Designing a nanobody against an IPExxxVDY family protein

The target is an IPExxxVDY family protein from Bacteroidota, with the sequence: MKKKVHKLVSEPNEQFSLIGIVTHENDYRLSWAFNQNLRFEFTKAESLCIEQPKLEENPVFSVFRFDDEECFIQYQLISNKSENGFLIPELKNIDFILKISGEVTDPSFKELVLKIKKMEYVSTAFKIDDLSTKALKNLIF

The starting nanobody, numbered sequentially along the chain rather than by an antibody scheme, is: QLQLVESGGGLVQAGGSMRLSCAASRNIIDYAVGWHRQAPGKQRELVAKIKSSRTDYADSVKGRFTISRDNTKNTVYLQMNSLKVEDTAVYYCAASIGPIGDRYWGQGTQVTVSS

The predicted pose of the binder on its target:
Amino acid sequence: MKKKVHKLVSEPNEQFSLIGIVTHENDYRLSWAFNQNLRFEFTKAESLCIEQPKLEENPVFSVFRFDDEECFIQYQLISNKSENGFLIPELKNIDFILKISGEVTDPSFKELVLKIKKMEYVSTAFKIDDLSTKALKNLIF
Amino acid sequence: QLQLVESGGGLVQAGGSMRLSCAASRNIIDYAVGWHRQAPGKQRELVAKIKSSRTDYADSVKGRFTISRDNTKNTVYLQMNSLKVEDTAVYYCAASIGPIGDRYWGQGTQVTVSS
């Protein structure tokens, strides 16, 4: 019991939560919807390029970013699909992943999921759990 | 609905110290809380913020101001040391959970630093 205190985690950003989003809209329309309906401030960030040796071109996934500085939270809206691949192949049904870096309580997380589900351009949204180590590595950038 | 009440403001001579309190009407453990200030004719600026154990400060107050919280009293404090005339402002506390949650503001407390 007393030994747990010295094993506190020292790495930054190892606390993140994931929401999967299913939509027929593109990244610009979805990010705009977050900004209009949920008061986010998403802007286009550098895209994520994943090396795929079996493809002629490495797949590229768009990223939109919003830093809520007052709450110490970073939001990244990341496409899961490209013309030639998936960022997280085990989640083929997911169009976008919302990565939330920072401390978020369970009630706040659940409220966010519910509000995303109600957005006009969103078919559904849900918490992503139980990803493989490989999948998690693709989300650290 | 969350209510925030600031207290502890008043008149102090330059070089002096003052402690502001922000009392919340209910548990704020999940909230980020910030102290903002607005001097006459200037824009409101964030000077200190706290969430959990993380704190951050505006450059103009680093080393002089300390934000802290007492979760048993639902209260956040701003200890202001080595006060300068430039610190004269109305000080407001604000609390939020994020972009989808409401942001709550107190009514403010006047801090006046005389030379």
């Amino acid at each position: 019991m007393k030994k747990k205190v010295h094993k506190l985690v020292s790495e930054p950003n190892e606390q993140f939560s994931l929401i999967g989003i299913v939509t027929h809209e593109n990244d610009y329309r979805l990010s705009w919807a977050f900004n209009q309906n949920l008061r986010f401030e998403f802007t286009k960030a550098e895209s994520l390029c994943i090396e795929q040796p079996k493809l002629e071109e490495n797949p590229v996934f768009s990223v939109f970013r919003f830093d809520d500085e007052e709450c110490f939270i970073q939001y990244q809206l990341i496409s899961n699909k490209s013309e030639n691949g998936f960022l997280i192949p085990e989640l083929k049904n997911i169009d976008f992943i919302l990565k939330i870096s920072g401390e978020v309580t369970d009630p706040s997380f659940k409220e966010l999921v519910l509000k995303i589900k109600k957005m006009e351009y969103v078919s559904t949204a849900f918490k992503i759990d139980d990803l493989s180590t490989k999948a998690l590595k693709n989300l650290i950038f | 609905q969350l209510q925030l009440v600031e207290s502890g403001g008043g008149l102090v001579q330059a070089g002096g110290s003052m402690r502001l309190s922000c009392a919340a009407s209910r548990n704020i453990i999940d909230y980020a809380v910030g102290w903002h200030r607005q001097a006459p004719g200037k824009q409101r600026e964030l000077v200190a913020k706290i969430k959990s154990s993380r704190t951050d400060y505006a450059d103009s107050v680093k080393g002089r101001f300390t934000i802290s919280r007492d979760n048993t009293k639902n209260t956040v404090y701003l200890q202001m040391n080595s006060l300068k005339v430039e610190d004269t402002a109305v000080y407001y506390c604000a609390a939020s959970i994020g972009p989808i949650g409401d942001r709550y503001w107190g009514q403010g407390t006047q801090v006046t630093v005389s030379s």

All the structures and binding effects described here are predicted by computation, and none comes from an experiment.

What happens if we mutate isoleucine 97 to asparagine in CDR3, the binder's third antigen-binding loop?

Prediction: The modelled interaction stays about the same. Ile97 only grazes the target's Cys71, Ile73 and Ser108, and the polar Asn97 keeps a light touch on Cys71. The hydrophobic side chain seems to contribute little here. The starting design remains the incumbent, the best design so far and the one on which each new mutation is made.

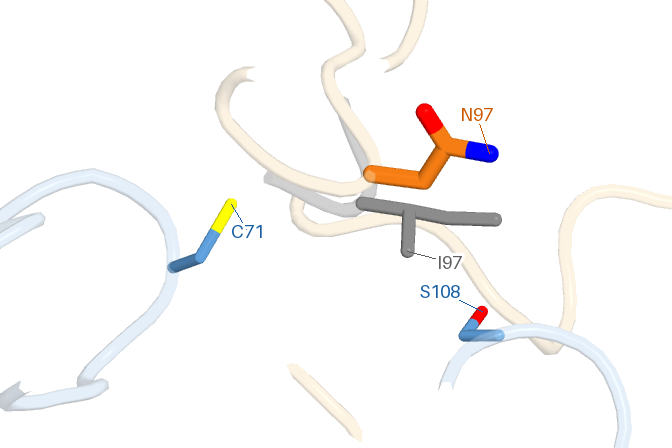
Isoleucine 97 to asparagine beside target Cys71 and Ser108, with the old side chain in gray, the new one in orange and the target's residues in blue. Dashes in these pictures mark polar contacts in a single prediction; the description keeps to bonds found in a majority of the models.

How does a charge reversal in the binder's CDR2, arginine 54 to aspartate, compare with the incumbent?

Prediction: The modelled interaction gets weaker, so Arg54 stays. Both residues rest against the target's Phe72, and the contacts alone do not explain the difference. One possibility is that arginine's long chain and flat, positive tip suit an aromatic ring better than a short, negative side chain does.

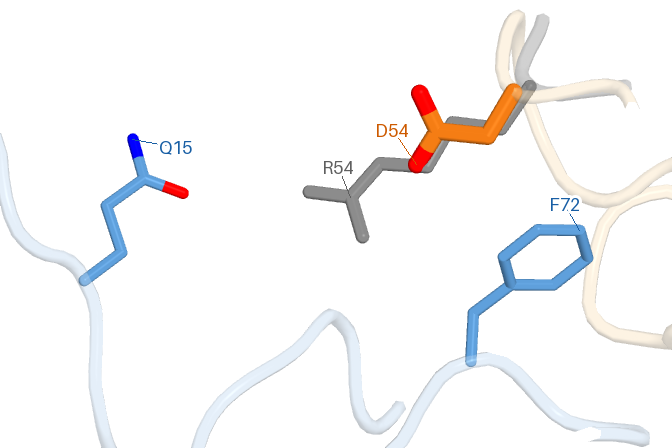
Arginine 54 to aspartate, shown with target Gln15 and Phe72.

What about aspartate 56 to tyrosine, in the same loop?

Prediction: This weakens the modelled interaction, and the incumbent keeps Asp56. The aspartate lies against the target's Phe72, whereas the tyrosine only brushes it. Aromatic rings can pair well, but only at a suitable distance and angle, which this position may not offer.

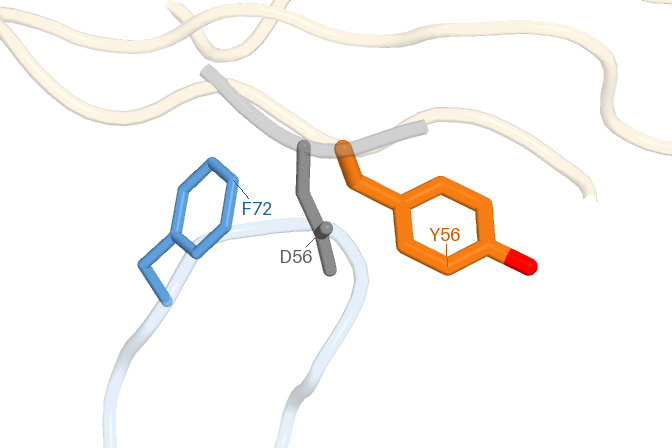
Aspartate 56 to tyrosine, shown with target Phe72.

What does adding a methyl group in CDR3 do, by mutating glycine 98 to alanine?

Prediction: The strength of the modelled interaction is essentially unchanged. Gly98 makes only glancing contact with the target's Asp68 and Cys71, while Ala98 sits against Cys71 and forms a backbone hydrogen bond to target Ser108. Next door, however, the binder's Pro99 trades its contacts with target Phe40 and Phe66 for Ser108 and Leu112. The gains and losses appear to cancel, and the mutation is not kept.

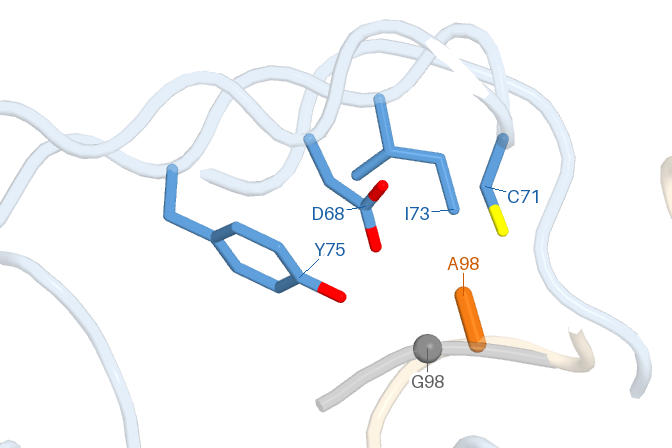
Glycine 98 to alanine, shown with target Asp68, Cys71, Ile73 and Tyr75.

How does the design respond to a much larger CDR3 residue, with serine 96 to tyrosine?

Prediction: There is no clear change in the modelled interaction. Ser96 scarcely reaches the target's Cys71, and Tyr96 lies against both Glu70 and Cys71. Covering more of the target evidently does not guarantee a predicted gain, and the incumbent stands.

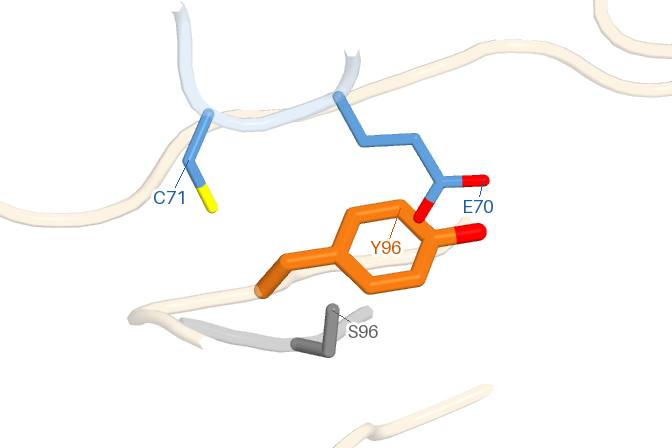
Serine 96 to tyrosine, shown with target Glu70 and Cys71.

What follows from exchanging one hydrophobic residue for another in CDR2, isoleucine 50 to phenylalanine?

Prediction: The modelled interaction becomes weaker, and Ile50 is retained. The isoleucine has only a faint contact with the target's Phe72. The mutant cannot be placed reliably on the target, so there are no new contacts to explain the loss. The bulkier ring might disturb the shape of the binder's own loop.

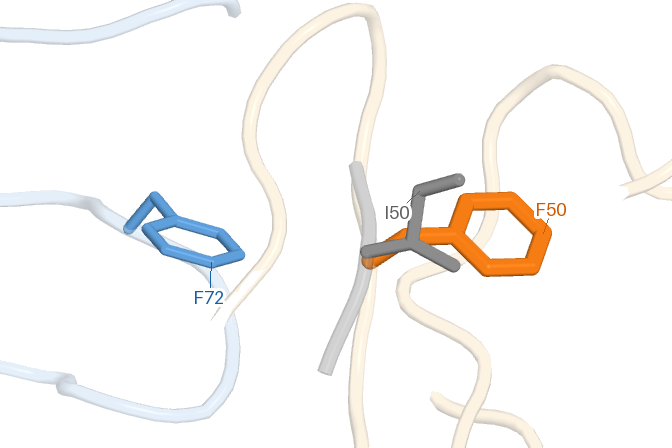
Isoleucine 50 to phenylalanine, shown with target Phe72.

Does it matter where a CDR3 side chain branches, as in isoleucine 97 to leucine?

Prediction: The modelled interaction holds about level. Leu97 brushes the target's Cys71 and Ser108, as isoleucine does, but no longer reaches Ile73. The binder's Ile100 also picks up a backbone hydrogen bond to target Lys115, with no evident net benefit. The incumbent is unchanged.

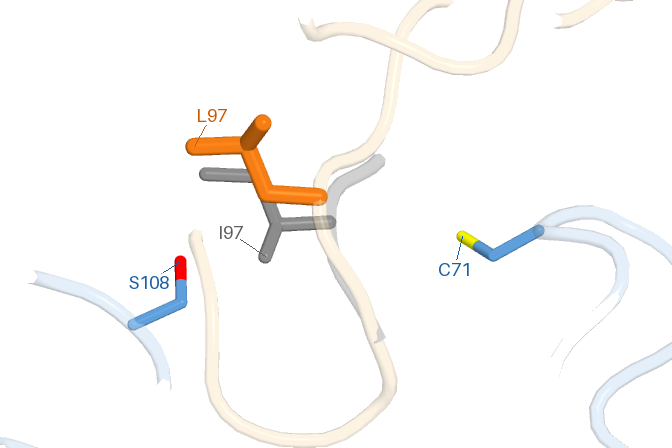
Isoleucine 97 to leucine, shown with target Cys71 and Ser108.

What is the effect of proline 99 to tyrosine, in the middle of CDR3?

Prediction: The result is a weaker modelled interaction, and the mutation is dropped. Pro99 nestles against an aromatic patch formed by the target's Phe40, Phe66 and Tyr75. With tyrosine, the bound arrangement is uncertain. Its large ring may not fit this patch, although that is only an inference.

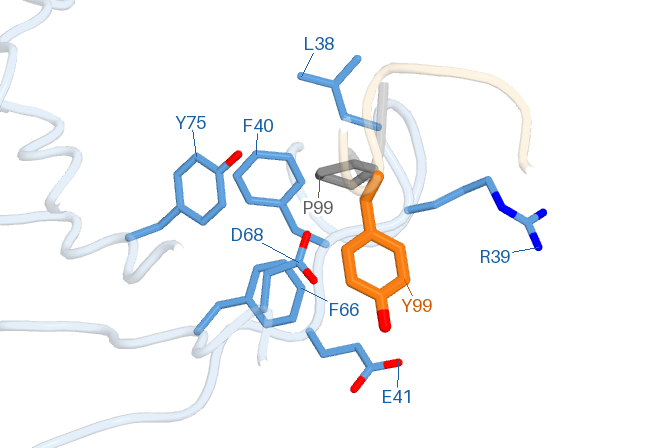
Proline 99 to tyrosine, shown with target Leu38, Arg39, Phe40, Glu41, Phe66, Asp68 and Tyr75.

What if a CDR3 side chain is shortened, with isoleucine 97 to valine?

Prediction: Little changes in the modelled interaction, so Ile97 stays. Valine keeps the light contacts with target Cys71 and Ser108 and loses the one with Ile73. Asparagine, leucine and valine all perform much like isoleucine, which suggests that this side chain carries little of the interface.

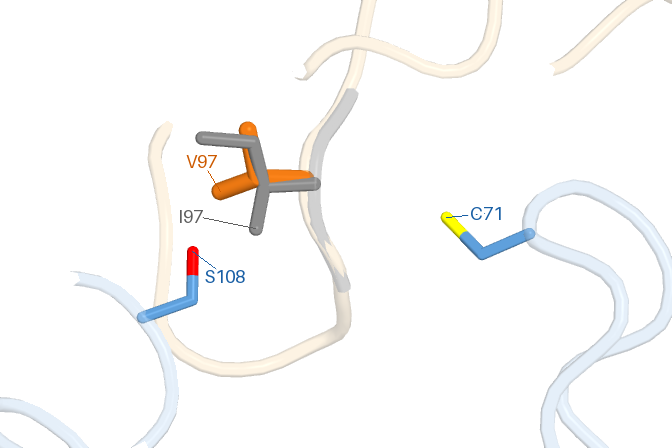
Isoleucine 97 to valine, shown with target Cys71 and Ser108.

How does a design fare that combines aspartate 56 to serine in CDR2 with glycine 98 to asparagine in CDR3?

Prediction: Together they make the modelled interaction weaker, and neither is kept. In the incumbent, Asp56 leans on the target's Phe72, and Gly98 skims Asp68 and Cys71. The double mutant gives no dependable structure of the complex. Because neither substitution is tested alone, the loss could come from either or both.

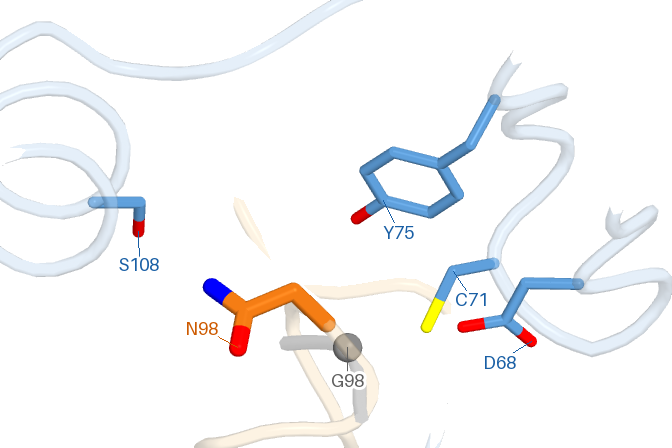
Glycine 98 to asparagine, shown with target Asp68, Cys71, Tyr75 and Ser108.

What happens in the binder's CDR1 when we mutate alanine 32 to asparagine?

Prediction: The modelled interaction gets much weaker, and Ala32 stays. The small alanine sits directly against the target's Cys71, while the asparagine design has no trustworthy placement. A plausible reading is that this close, nonpolar contact leaves neither room nor hydrogen-bonding partners for an amide.

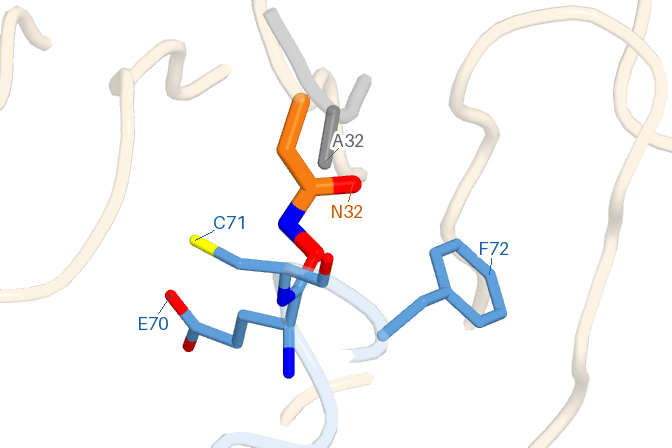
Alanine 32 to asparagine, shown with target Glu70, Cys71 and Phe72.

What comes of pairing proline 99 to valine with glycine 101 to phenylalanine, both in CDR3?

Prediction: The modelled interaction gets much stronger, and this design becomes the incumbent. Val99 keeps proline's contacts with the target's Phe40, Phe66 and Tyr75, adds contact with Arg39, and makes backbone hydrogen bonds to Arg39 and Asp68. Gly101 has no consistent partner on the target, but Phe101 lies against Ser108 and Glu111 in a target helix and forms a backbone hydrogen bond to Arg39. Elsewhere, the binder's Lys51 stops packing against target Cys71.

Valine is compact and nonpolar like proline, but it has a backbone NH that can donate a hydrogen bond. Tyrosine has that NH too and does poorly at position 99, so size probably matters as well. Phenylalanine, meanwhile, supplies a broad surface where glycine has no side chain. Either mutation could account for much of the gain, so the credit belongs to the pair, and both are carried forward.

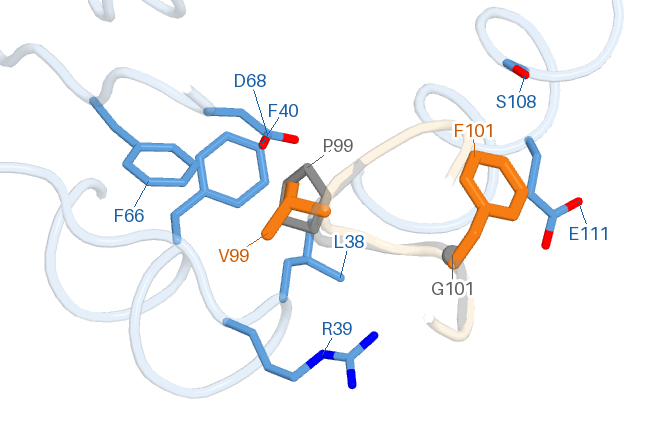
Proline 99 to valine and glycine 101 to phenylalanine, shown with target Leu38, Arg39, Phe40, Phe66, Asp68, Ser108 and Glu111.

On this incumbent, what does a positive charge in CDR3 do, through serine 96 to lysine?

Prediction: It strengthens the modelled interaction, and Lys96 joins the incumbent. Lysine settles against the target's Cys71, which serine only grazes. Contacts also shift farther along the loop: the binder's Asp102 gains a salt bridge with target Arg39, while Val99 and Phe101 lose their backbone hydrogen bonds to that arginine and Val99 no longer rests against it.

Tyrosine at position 96 also reaches Cys71, in the starting design, without a gain, so that contact alone is an unlikely explanation. The new salt bridge may contribute, as may a positive charge near the target's acidic Asp68 and Glu70, although Lys96 shows no salt bridge of its own.

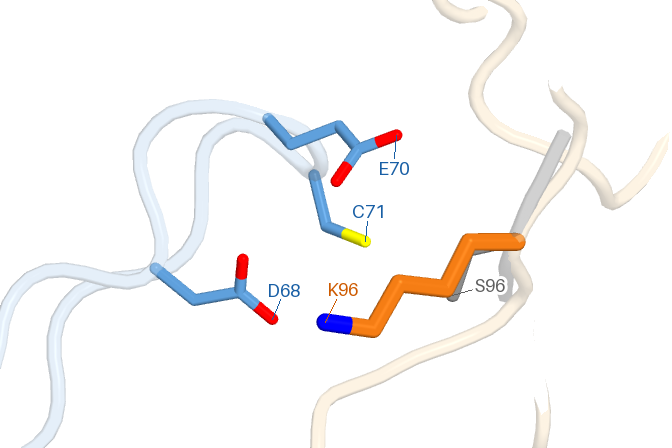
Serine 96 to lysine, shown with target Asp68, Glu70 and Cys71.

Does the kind of positive residue in CDR2 matter, as in lysine 51 to arginine?

Prediction: The modelled interaction gets stronger, making this design the incumbent. Like lysine, Arg51 hydrogen-bonds to the backbone of target Cys71 and lies against Phe72, but it lacks lysine's bond to the backbone of target Glu103. The contacts therefore do not explain the gain. Arginine's flat guanidinium group may simply fit better beside the aromatic ring.

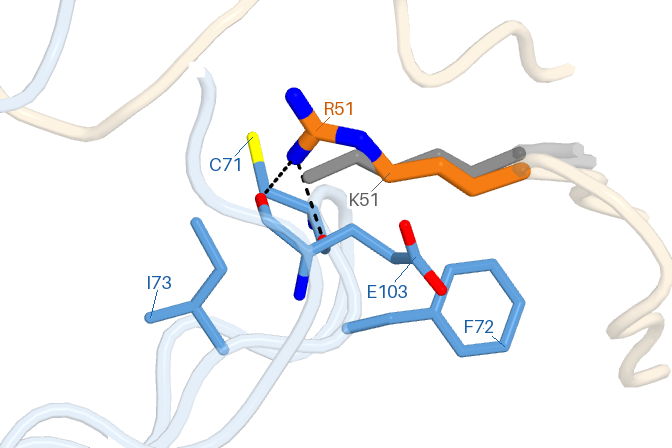
Lysine 51 to arginine, shown with target Cys71, Phe72, Ile73 and Glu103.

What if a charged CDR2 residue turns hydrophobic, with lysine 49 to isoleucine?

Prediction: A weaker modelled interaction results, so Lys49 remains. The lysine hydrogen-bonds to the backbone of the target's Glu69 and runs along Glu69, Glu70 and Phe72. Isoleucine still meets Glu70 and Phe72 but loses both the bond and the packing at Glu69. Lysine's reach and charged tip probably suit this acidic stretch in a way a shorter hydrocarbon cannot.

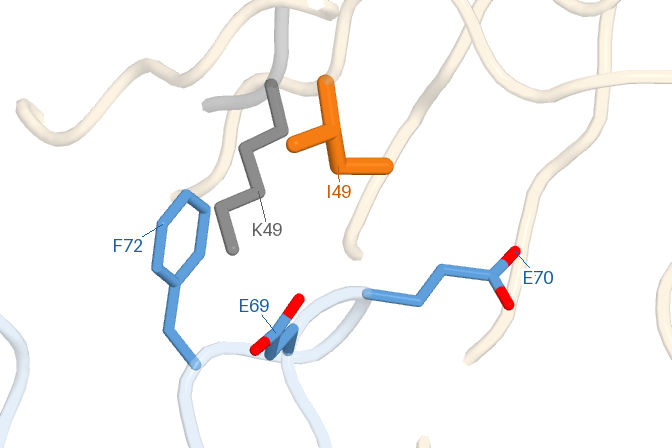
Lysine 49 to isoleucine, shown with target Glu69, Glu70 and Phe72.

How does threonine 55 to isoleucine, also in CDR2, affect the design?

Prediction: The modelled interaction is about as strong as before, and the incumbent keeps Thr55. Both side chains make only marginal contact with the target's Phe72, so the added hydrophobic surface seems to find little to cover.

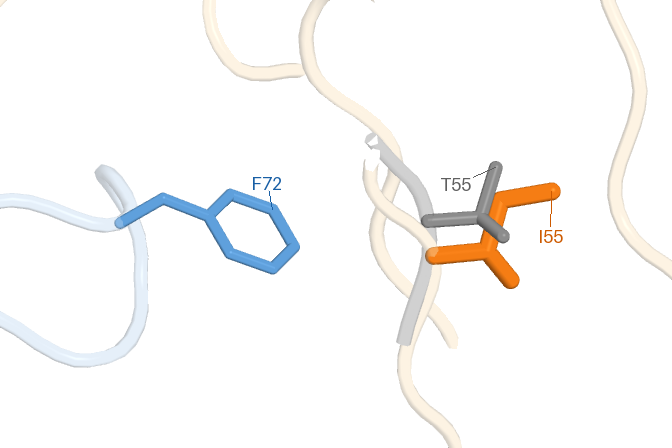
Threonine 55 to isoleucine, shown with target Phe72.

What does removing a negative charge from CDR1 do, with aspartate 30 to threonine?

Prediction: It leaves the modelled interaction much as it is, and Asp30 stays. Either residue rests against Thr105 in a target loop, which suggests that this contact does not depend on the charge.

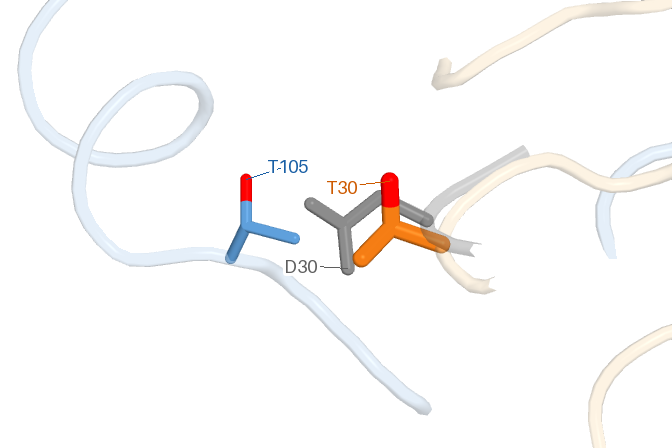
Aspartate 30 to threonine, shown with target Thr105.

The incumbent is now the best design overall, with a modelled interaction much stronger than that of the starting nanobody and a confidently predicted interface. It carries lysine 51 to arginine, serine 96 to lysine, proline 99 to valine and glycine 101 to phenylalanine.

Its sequence is: QLQLVESGGGLVQAGGSMRLSCAASRNIIDYAVGWHRQAPGKQRELVAKIRSSRTDYADSVKGRFTISRDNTKNTVYLQMNSLKVEDTAVYYCAAKIGVIFDRYWGQGTQVTVSS

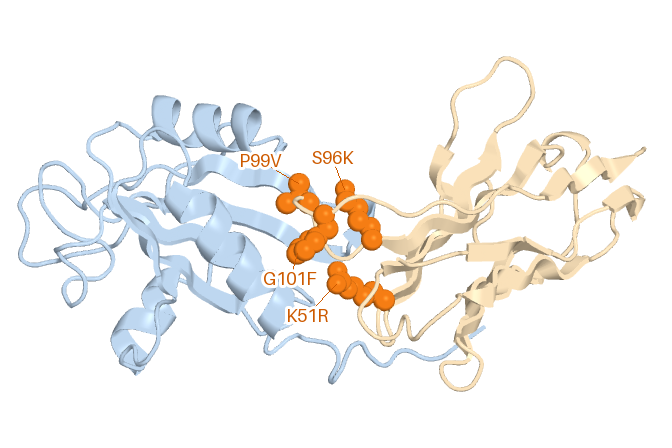
The whole final complex, with the target in pale blue, the binder in pale orange and the side chains that differ from the start as orange spheres.

What, then, does this target want from a binder? In CDR3, the predictions favor a run of hydrophobic residues. Compact Val99 meets the target's aromatic Phe40, Phe66 and Tyr75, with its backbone bonded to Asp68. Ile100 lies against target Leu38, Glu111, Leu112 and Lys115, and Phe101 covers Ser108 and Glu111, although the evidence supports Val99 and Phe101 only as a pair. Charged binder residues flank this run: Lys96 sits on target Cys71, while Asp102 and Arg103 form salt bridges with target Arg39 and Glu70, respectively.

Around the target's stretch from Glu69 to Phe72, the predictions favor long, positive side chains in CDR2. The binder's Lys49 and Arg51 hydrogen-bond to the target's backbone, and they gather around Phe72 together with Arg54 and Asp56. In CDR1, small Ala32 is strongly preferred to asparagine against target Cys71.

The predictions also argue against isoleucine at binder position 49, aspartate at 54, the aromatic replacements tried at 50, 56 and 99, and serine at 56 combined with asparagine at 98. Positions 30, 55 and 97 tolerate the substitutions tried but show no predicted gain from them.